# Fitting a minibinder to an oxygenase ferredoxin

The surface this binder covers is made of a few strands, the loops around them and a short stretch of helix, with aromatic rings and methionines lying among acidic side chains. It belongs to the ferredoxin subunit of a non-heme iron oxygenase, and the binder is a 93-residue minibinder.

Target sequence: MEPIAVAKVREIPPGHARVVVVAGRPVAVFNVDGTFYATDNTCLHRAGPIGEGFLEGDVITCPMHGWQYDVKSGQSFMNPAARLRTYRVLVEGDDVKIVP

Starting binder: MIIVEKDGLRIIFEPLEGGKGLVIEVDEIEDGLSIEGVIIFKDKKKPPTLKIAIYDENKKKVLLKKKVPYTFENFEKVLEELRKFIEEYKKEQ

Backbone model:
């Protein structure tokens, strides 16, 4: 599937996250020390907006009820059976692109 | 569940589901706004951190968020900062 440009690199500084729309769905994009990762934005606990939360290293804390996820794998720290979908992220020039 | 009454607010503390910590909610925030927080107790020797934010339920968006070391003084200070933000936000609506 063709990558979709969703942001400029400068719009997501290291240690920050941004919610973007990919094919009509909200996706959280994370900059972890210069490397970009992306997951579904809907928390598996109670549908909170993950990309609006608190990013600390490679751990994102959902702002609603505090579930934490590894942004690289999507794995929940609170429920071993819960794993967010992740997306392949490409950086081409100044563009951050996500493969749907 | 622990309920604390302070300055006309009902502050609700509940156990964090699936982990060690407390979830914090503040009742009586009008116009689809809420204050939501969490304190997560780690197994490592690290002081707990208060993560707290103003959430707009209609927009599904966090309007403001704070992360501070958890102490009574920091909690009080942050709540006042969030209340002031909400007051200014409502004036713009």

All structures and binding changes here come from computational scoring of predicted interfaces, not from measurement. Each step mutates the running best and is compared with it. Mutations always refer to the binder.

## 1. What does K51M/Y55L do to the starting design?

The pair is predicted to be helpful and becomes the running best. Binder K51, on the fifth strand, lies against target F54 and T61 and forms a salt bridge with target E56. Methionine gives up the charge but rests against all of these residues, a good match for a partly nonpolar patch. On the same strand, leucine keeps the tyrosine's contact with target P49 but leaves target M64, which binder K59 now meets. This step alone cannot divide the credit.

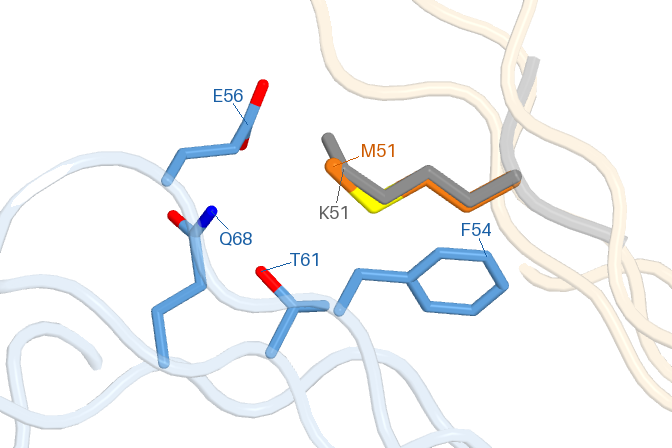
K51M beside target F54, E56, T61 and Q68, with the old side chain in gray, the new one in orange and target residues in blue. Throughout, dashed lines are the polar contacts of just the one model drawn; the text counts only contacts that most of the models share.

## 2. How does E17Q/K65G compare?

Predicted affinity falls, so the pair is dropped. In a binder loop, Q17 keeps the glutamate's hydrogen bond to target H45 but loses the backbone hydrogen bond to target W67. On the sixth strand, binder K65 bonds to the backbone of target E52 and G53 while lying against F54. Glycine loses that bonding and only grazes the ring. Either loss could be responsible.

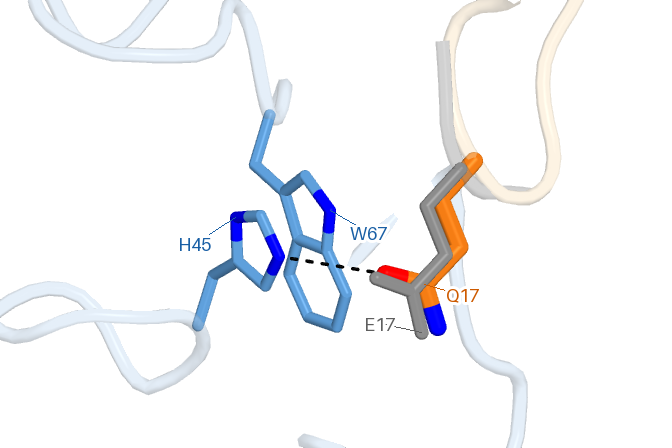
E17Q with target H45 and W67.

## 3. What happens with K65I?

It ranks far worse, and the model finds no reliable placement for the binder. Lysine offers a long nonpolar stem for target F54 and an amine for the backbone of target E52 and G53. Isoleucine is nonpolar too, but short, branched and without a side-chain donor. Reach and hydrogen bonding probably both matter here, and K65 stays.

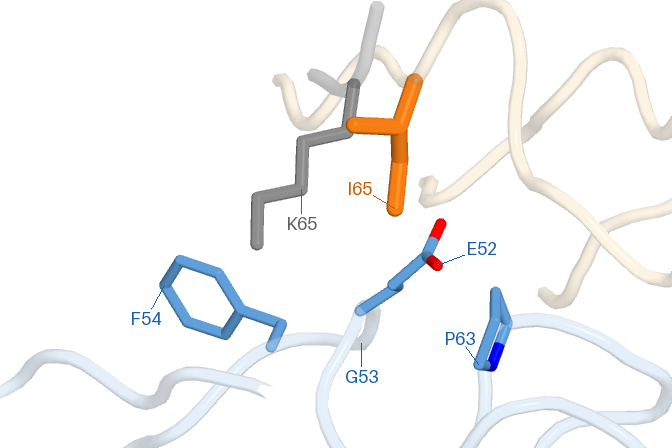
K65I with target E52, G53, F54 and P63.

## 4. What is the effect of E17F?

The mutation is predicted to be neutral and is not kept. Phenylalanine gives up the loop's hydrogen bonds to target H45 and W67 and leans on the tryptophan instead. Either aromatic contact compensates or those bonds contribute little. This makes K65G the likelier culprit in step 2, though E17Q is not tested alone.

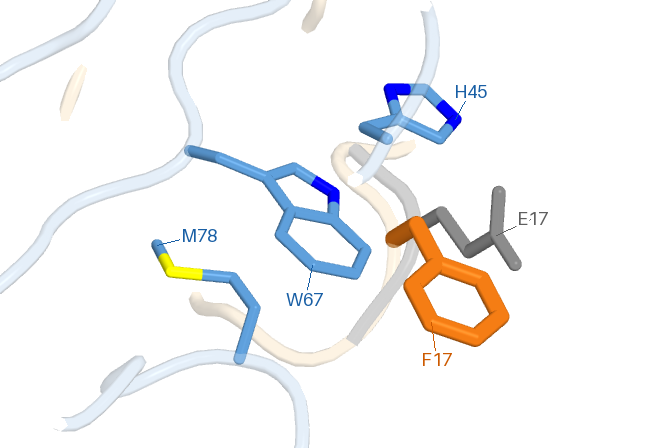
E17F with target H45, W67 and M78.

## 5. Where does E36S/M51G rank?

It ranks worse and is set aside. On the binder's fourth strand, E36 rests on target M64, whereas serine bonds to the backbone of target P63 and M64. Glycine at 51 abandons target E56 and T61 and scarcely reaches F54. Binder V38 shifts from target G66 toward F54 and T61, and binder T49 bonds to target E56, while binder E17 and K59 lose target H45 and M64 respectively. The new contacts apparently cannot repay the loss of side-chain bulk.

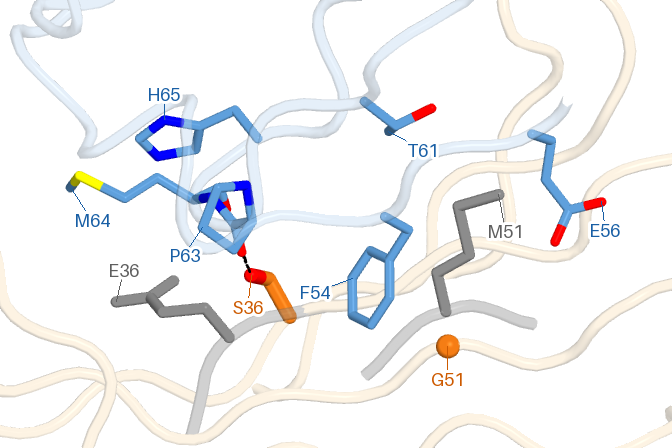
E36S/M51G with target F54, E56, T61, P63, M64 and H65.

## 6. What follows from L16K/I52K?

The pair is expected to hurt badly and yields no trustworthy pose, so it is discarded. Binder L16, on the second strand, sits against target G66, and binder I52, on the fifth, just brushes target F54. Charges in place of these nonpolar side chains could disrupt the interface or the binder's own fold. Without a pose, the cause remains open.

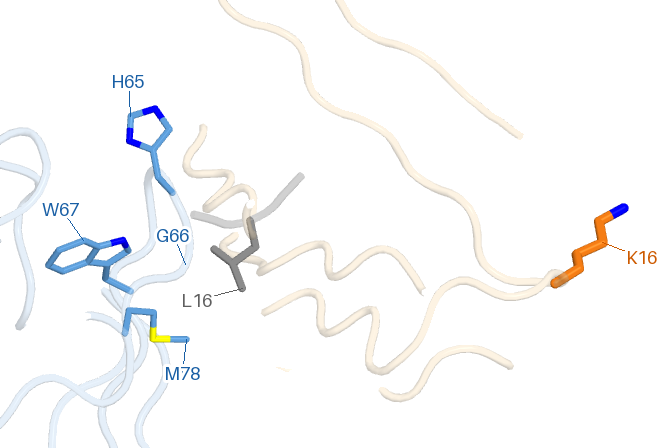
L16K with target H65, G66, W67 and M78, the variant laid onto the earlier design's pose.

## 7. How does E17K/I40F fare?

Predicted affinity falls sharply, and the running best stands. K17 reverses the loop residue's charge, loses the hydrogen bonds to target H45 and W67, and only skims target M78. On the fourth strand, I40 lightly touches target G66 and Q68, while the larger phenylalanine meets target E56 and V59. Despite some new contacts, binder V23 leaves target H65, binder V38 leaves target G66, and binder M51 leaves target E56. The binder seems to have shifted, and either mutation could be the cause.

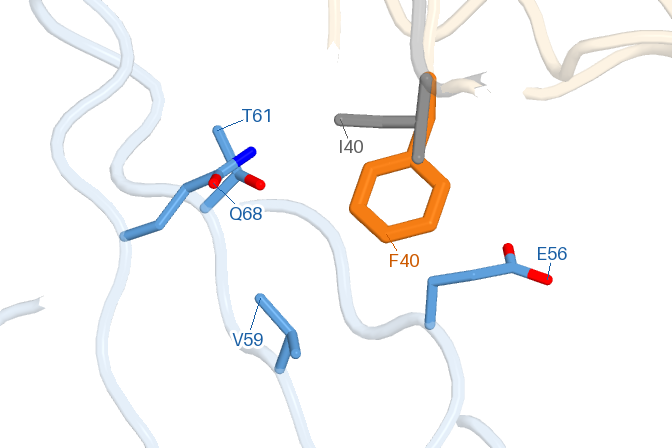
I40F with target E56, V59, T61 and Q68, the old binder laid onto the new pose.

## 8. What does V23T change?

It is predicted to be harmless but brings no gain, so valine stays. Threonine has nearly the same shape and keeps the third strand's contact with target H65, suggesting that a hydroxyl is tolerated beside this polar ring. Binder E17 also picks up contacts with target W67 and M78 without moving the ranking.

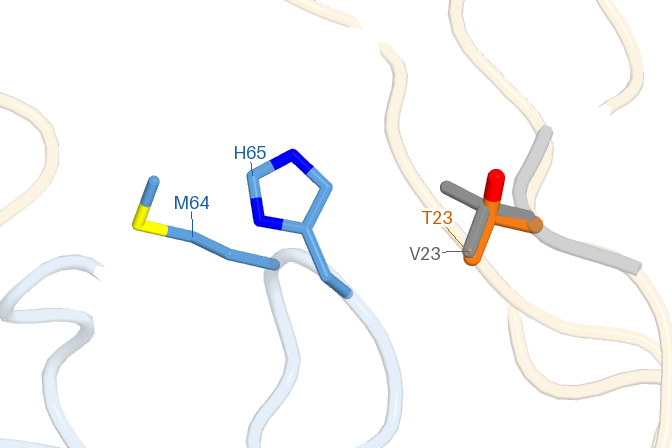
V23T with target M64 and H65.

## 9. What comes of K61I?

The mutation is predicted to be strongly deleterious and is rejected. Binder K61, on the sixth strand, makes only glancing contact with target E52. Isoleucine settles on target P49 instead, while binder L55 loses that proline and binder E36 and K59 lose target M64. The new side chain may displace its neighbours, and it also removes a positive charge near a glutamate. Even a lightly engaged residue can matter.

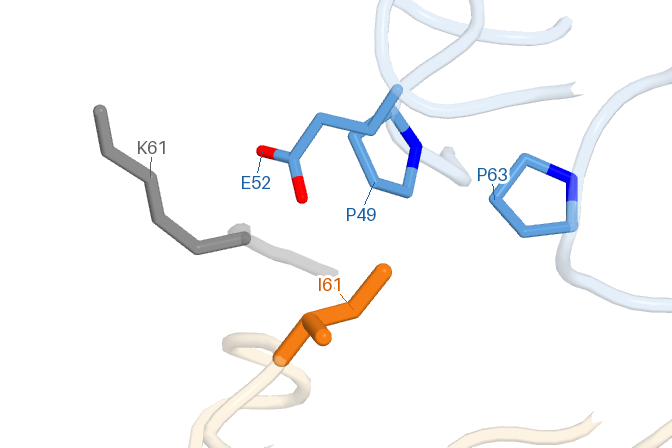
K61I with target P49, E52 and P63.

## 10. What happens when L55Y restores the tyrosine?

The reversal is expected to hurt, so leucine remains. Tyrosine touches target M64 as well as P49, and binder E17 gains contacts with target W67 and M78. However, binder K59 loses target M64, and binder K67 stops resting on target E56. The compact leucine may let its neighbours sit better. This isolates part of step 1: with M51 present, leucine is favored over tyrosine.

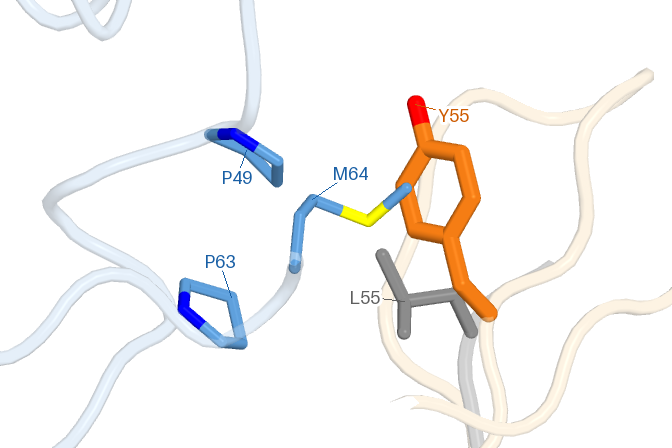
L55Y with target P49, P63 and M64.

## 11. How does G18L/E36W compare?

Predicted affinity rises, and this becomes the running best. Binder G18, in the loop, hardly reaches target F77 and M78, but leucine gives M78 a nonpolar partner. At binder position 36, the broad tryptophan ring covers target H65 as well as M64. Binder E17 trades target H45 for contacts with W67 and M78, while binder L16 and K59 lose target G66 and M64 respectively. Better cover of the target's methionines is a plausible reason, but neither mutation is isolated.

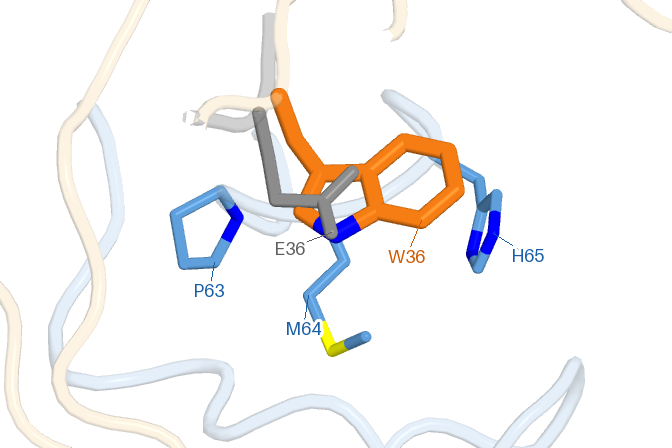
E36W with target P63, M64 and H65.

## 12. What does L18Q/V23A do?

The pair is predicted to be harmful and is not carried forward. Glutamine still meets target M78, but offers a polar amide to a nonpolar side chain. Alanine, smaller than either valine or threonine, almost loses target H65. Binder L16 and K20 also slip off target M78 and F77 respectively. Both mutations plausibly loosen the fit.

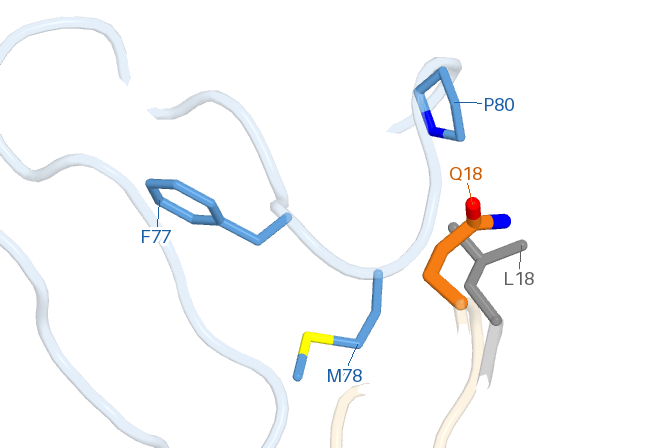
L18Q with target F77, M78 and P80.

## 13. What is the effect of K60R/K66S?

Predicted affinity holds steady, and the running best is unchanged. Both positions are on the binder's sixth strand. Arginine preserves K60's hydrogen bond to the backbone of target A47 but gives up contact with target P49. Position 66 is at the fringe of target F54 as either lysine or serine. Keeping a donor at 60 and altering a peripheral residue at 66 seems to cost little.

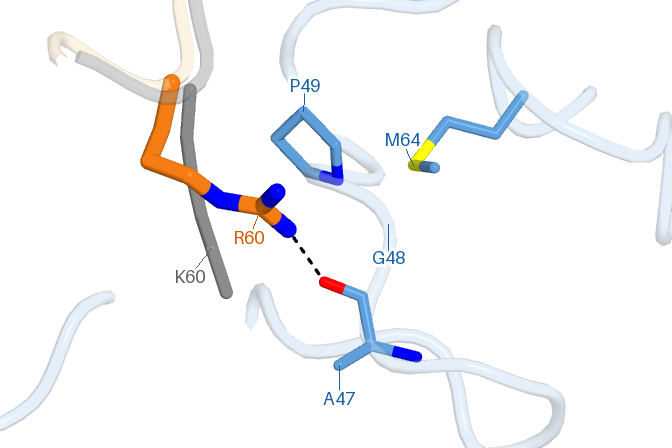
K60R with target A47, G48, P49 and M64.

## 14. Where does V23F/V38K rank?

It ranks far worse, with no dependable model of the complex, and both valines stay. Binder V23 and V38 lie on target H65 and G66 respectively. Because glycine has no side chain, V38 approaches the target's backbone closely. A large ring at 23 could crowd this area, and a lysine at 38 could bury a charge, but neither explanation can be checked.

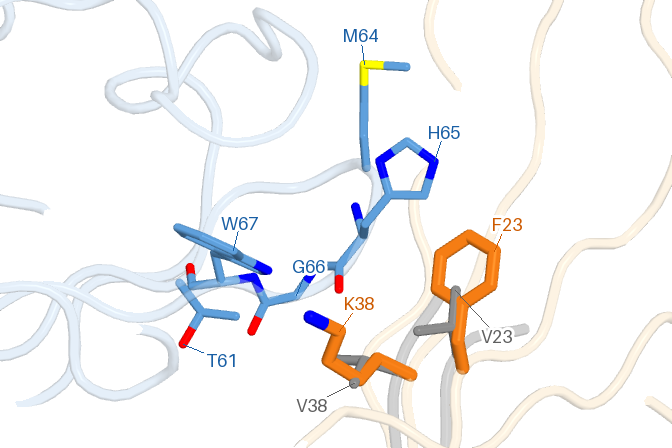
V23F/V38K with target T61, M64, H65, G66 and W67, the variant laid onto the earlier design's pose.

## 15. What follows from L18M/I52V?

These mutations are expected to hurt and are dropped. Methionine at 18 still rests on target M78, and valine at 52 stays as marginal to target F54 as isoleucine. The visible loss is between binder K20 and target F77. The contacts explain little here, though the result shows that conservative swaps can carry a predicted cost.

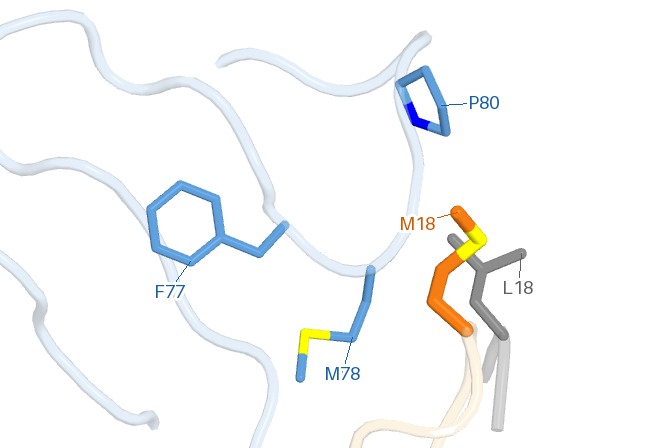
L18M with target F77, M78 and P80.

## 16. How does L16F fare?

Predicted affinity drops steeply, so L16 is retained. Phenylalanine keeps leucine's contact with target M78 and also reaches target G66. Next door, however, binder E17 loses its hold on target W67, and binder L18 comes off target M78. The rigid ring probably pushes the adjoining loop out of place.

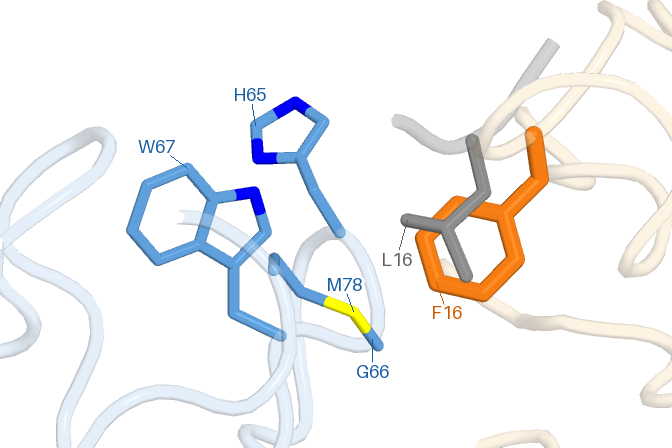
L16F with target H65, G66, W67 and M78.

## 17. What does I40R change?

It is predicted to be deleterious and is not adopted. Where isoleucine only brushes target G66 and Q68, arginine forms a salt bridge with target E56, bonds to T61 and lies along Q68. Meanwhile, binder E17 and K20 lose target M78 and F77 respectively. As with the phenylalanine in step 7, a larger residue here may unsettle contacts elsewhere.

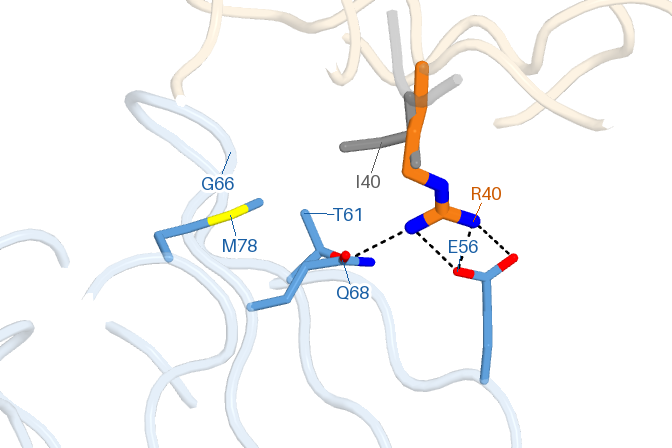
I40R with target E56, T61, G66, Q68 and M78.

## 18. What comes of I52M?

The mutation is predicted to be beneficial and joins the running best. Methionine, like isoleucine, makes only slight contact with target F54, and binder K60 loses its hydrogen bond to the backbone of target A47. The contacts do not explain the gain. A flexible, unbranched nonpolar side chain may sit better within the binder itself.

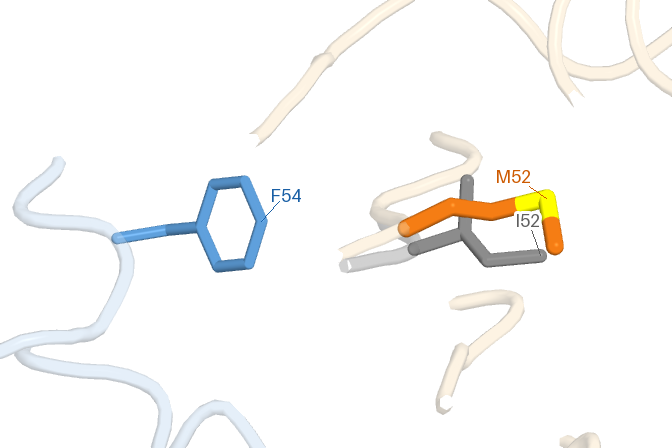
I52M with target F54.

## 19. What happens with K20R?

It ranks about the same, so lysine stays. On the binder's third strand, both side chains lie along target F77 and M78, and arginine adds a hydrogen bond to the backbone of F77. The long stem they share probably matters more than the extra bond.

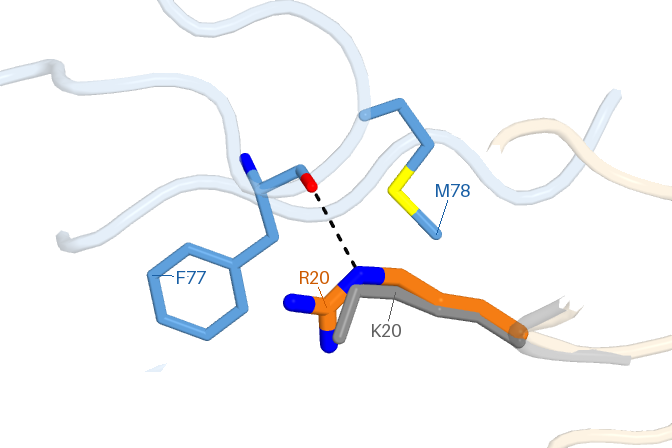
K20R with target F77 and M78.

## What does this target want from a binder?

The best design overall carries G18L/E36W/K51M/I52M/Y55L, from steps 1, 11 and 18. It ranks far better than the start, and its interface is predicted with confidence.

Final binder: MIIVEKDGLRIIFEPLELGKGLVIEVDEIEDGLSIWGVIIFKDKKKPPTLMMAILDENKKKVLLKKKVPYTFENFEKVLEELRKFIEEYKKEQ

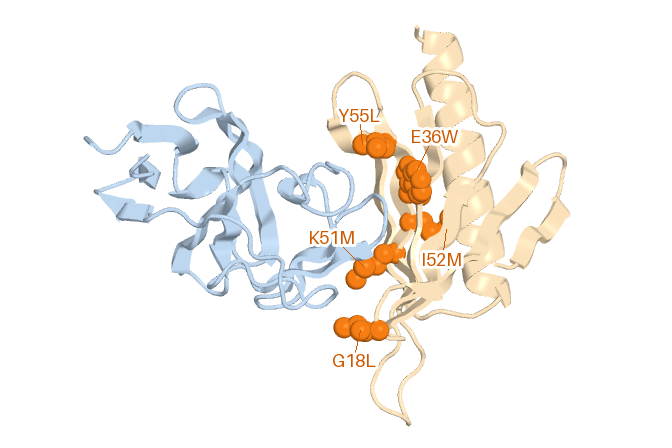
The final complex, with the target in pale blue, the binder in pale orange and the side chains that differ from the start as orange spheres.

The predictions favor well-sized nonpolar cover. Binder L16 and L18 meet target M78, with K20 lying along it and F77. Binder W36 spans target M64 and H65, binder L55 meets target P49 and M64, and binder M51 covers target F54, E56 and T61. The benefits of L18, W36 and M51 are inferred from paired mutations only. Methionine is favored at binder position 52, for reasons the interface does not reveal.

Small branched side chains appear to suit binder positions 23, 38 and 40, opposite target H65, G66 and Q68. Around the target's acidic residues, the predictions favor keeping lysines: binder K65 bonds to the backbone of target E52 and G53, and binder K61 ends up in a salt bridge with target E52. Binder K42 and K67 pair with target E56, though neither is tested. There is some latitude for phenylalanine at binder position 17, threonine at 23 and arginine at 20.

The predictions argue against isoleucine at binder positions 61 and 65, aromatic rings at 16 and 55, and arginine at 40. Paired results also caution against lysine at 16, 38 or 52 and against shrinking 23 or 51. A new contact, even a salt bridge, is not expected to help if the surrounding residues lose their fit.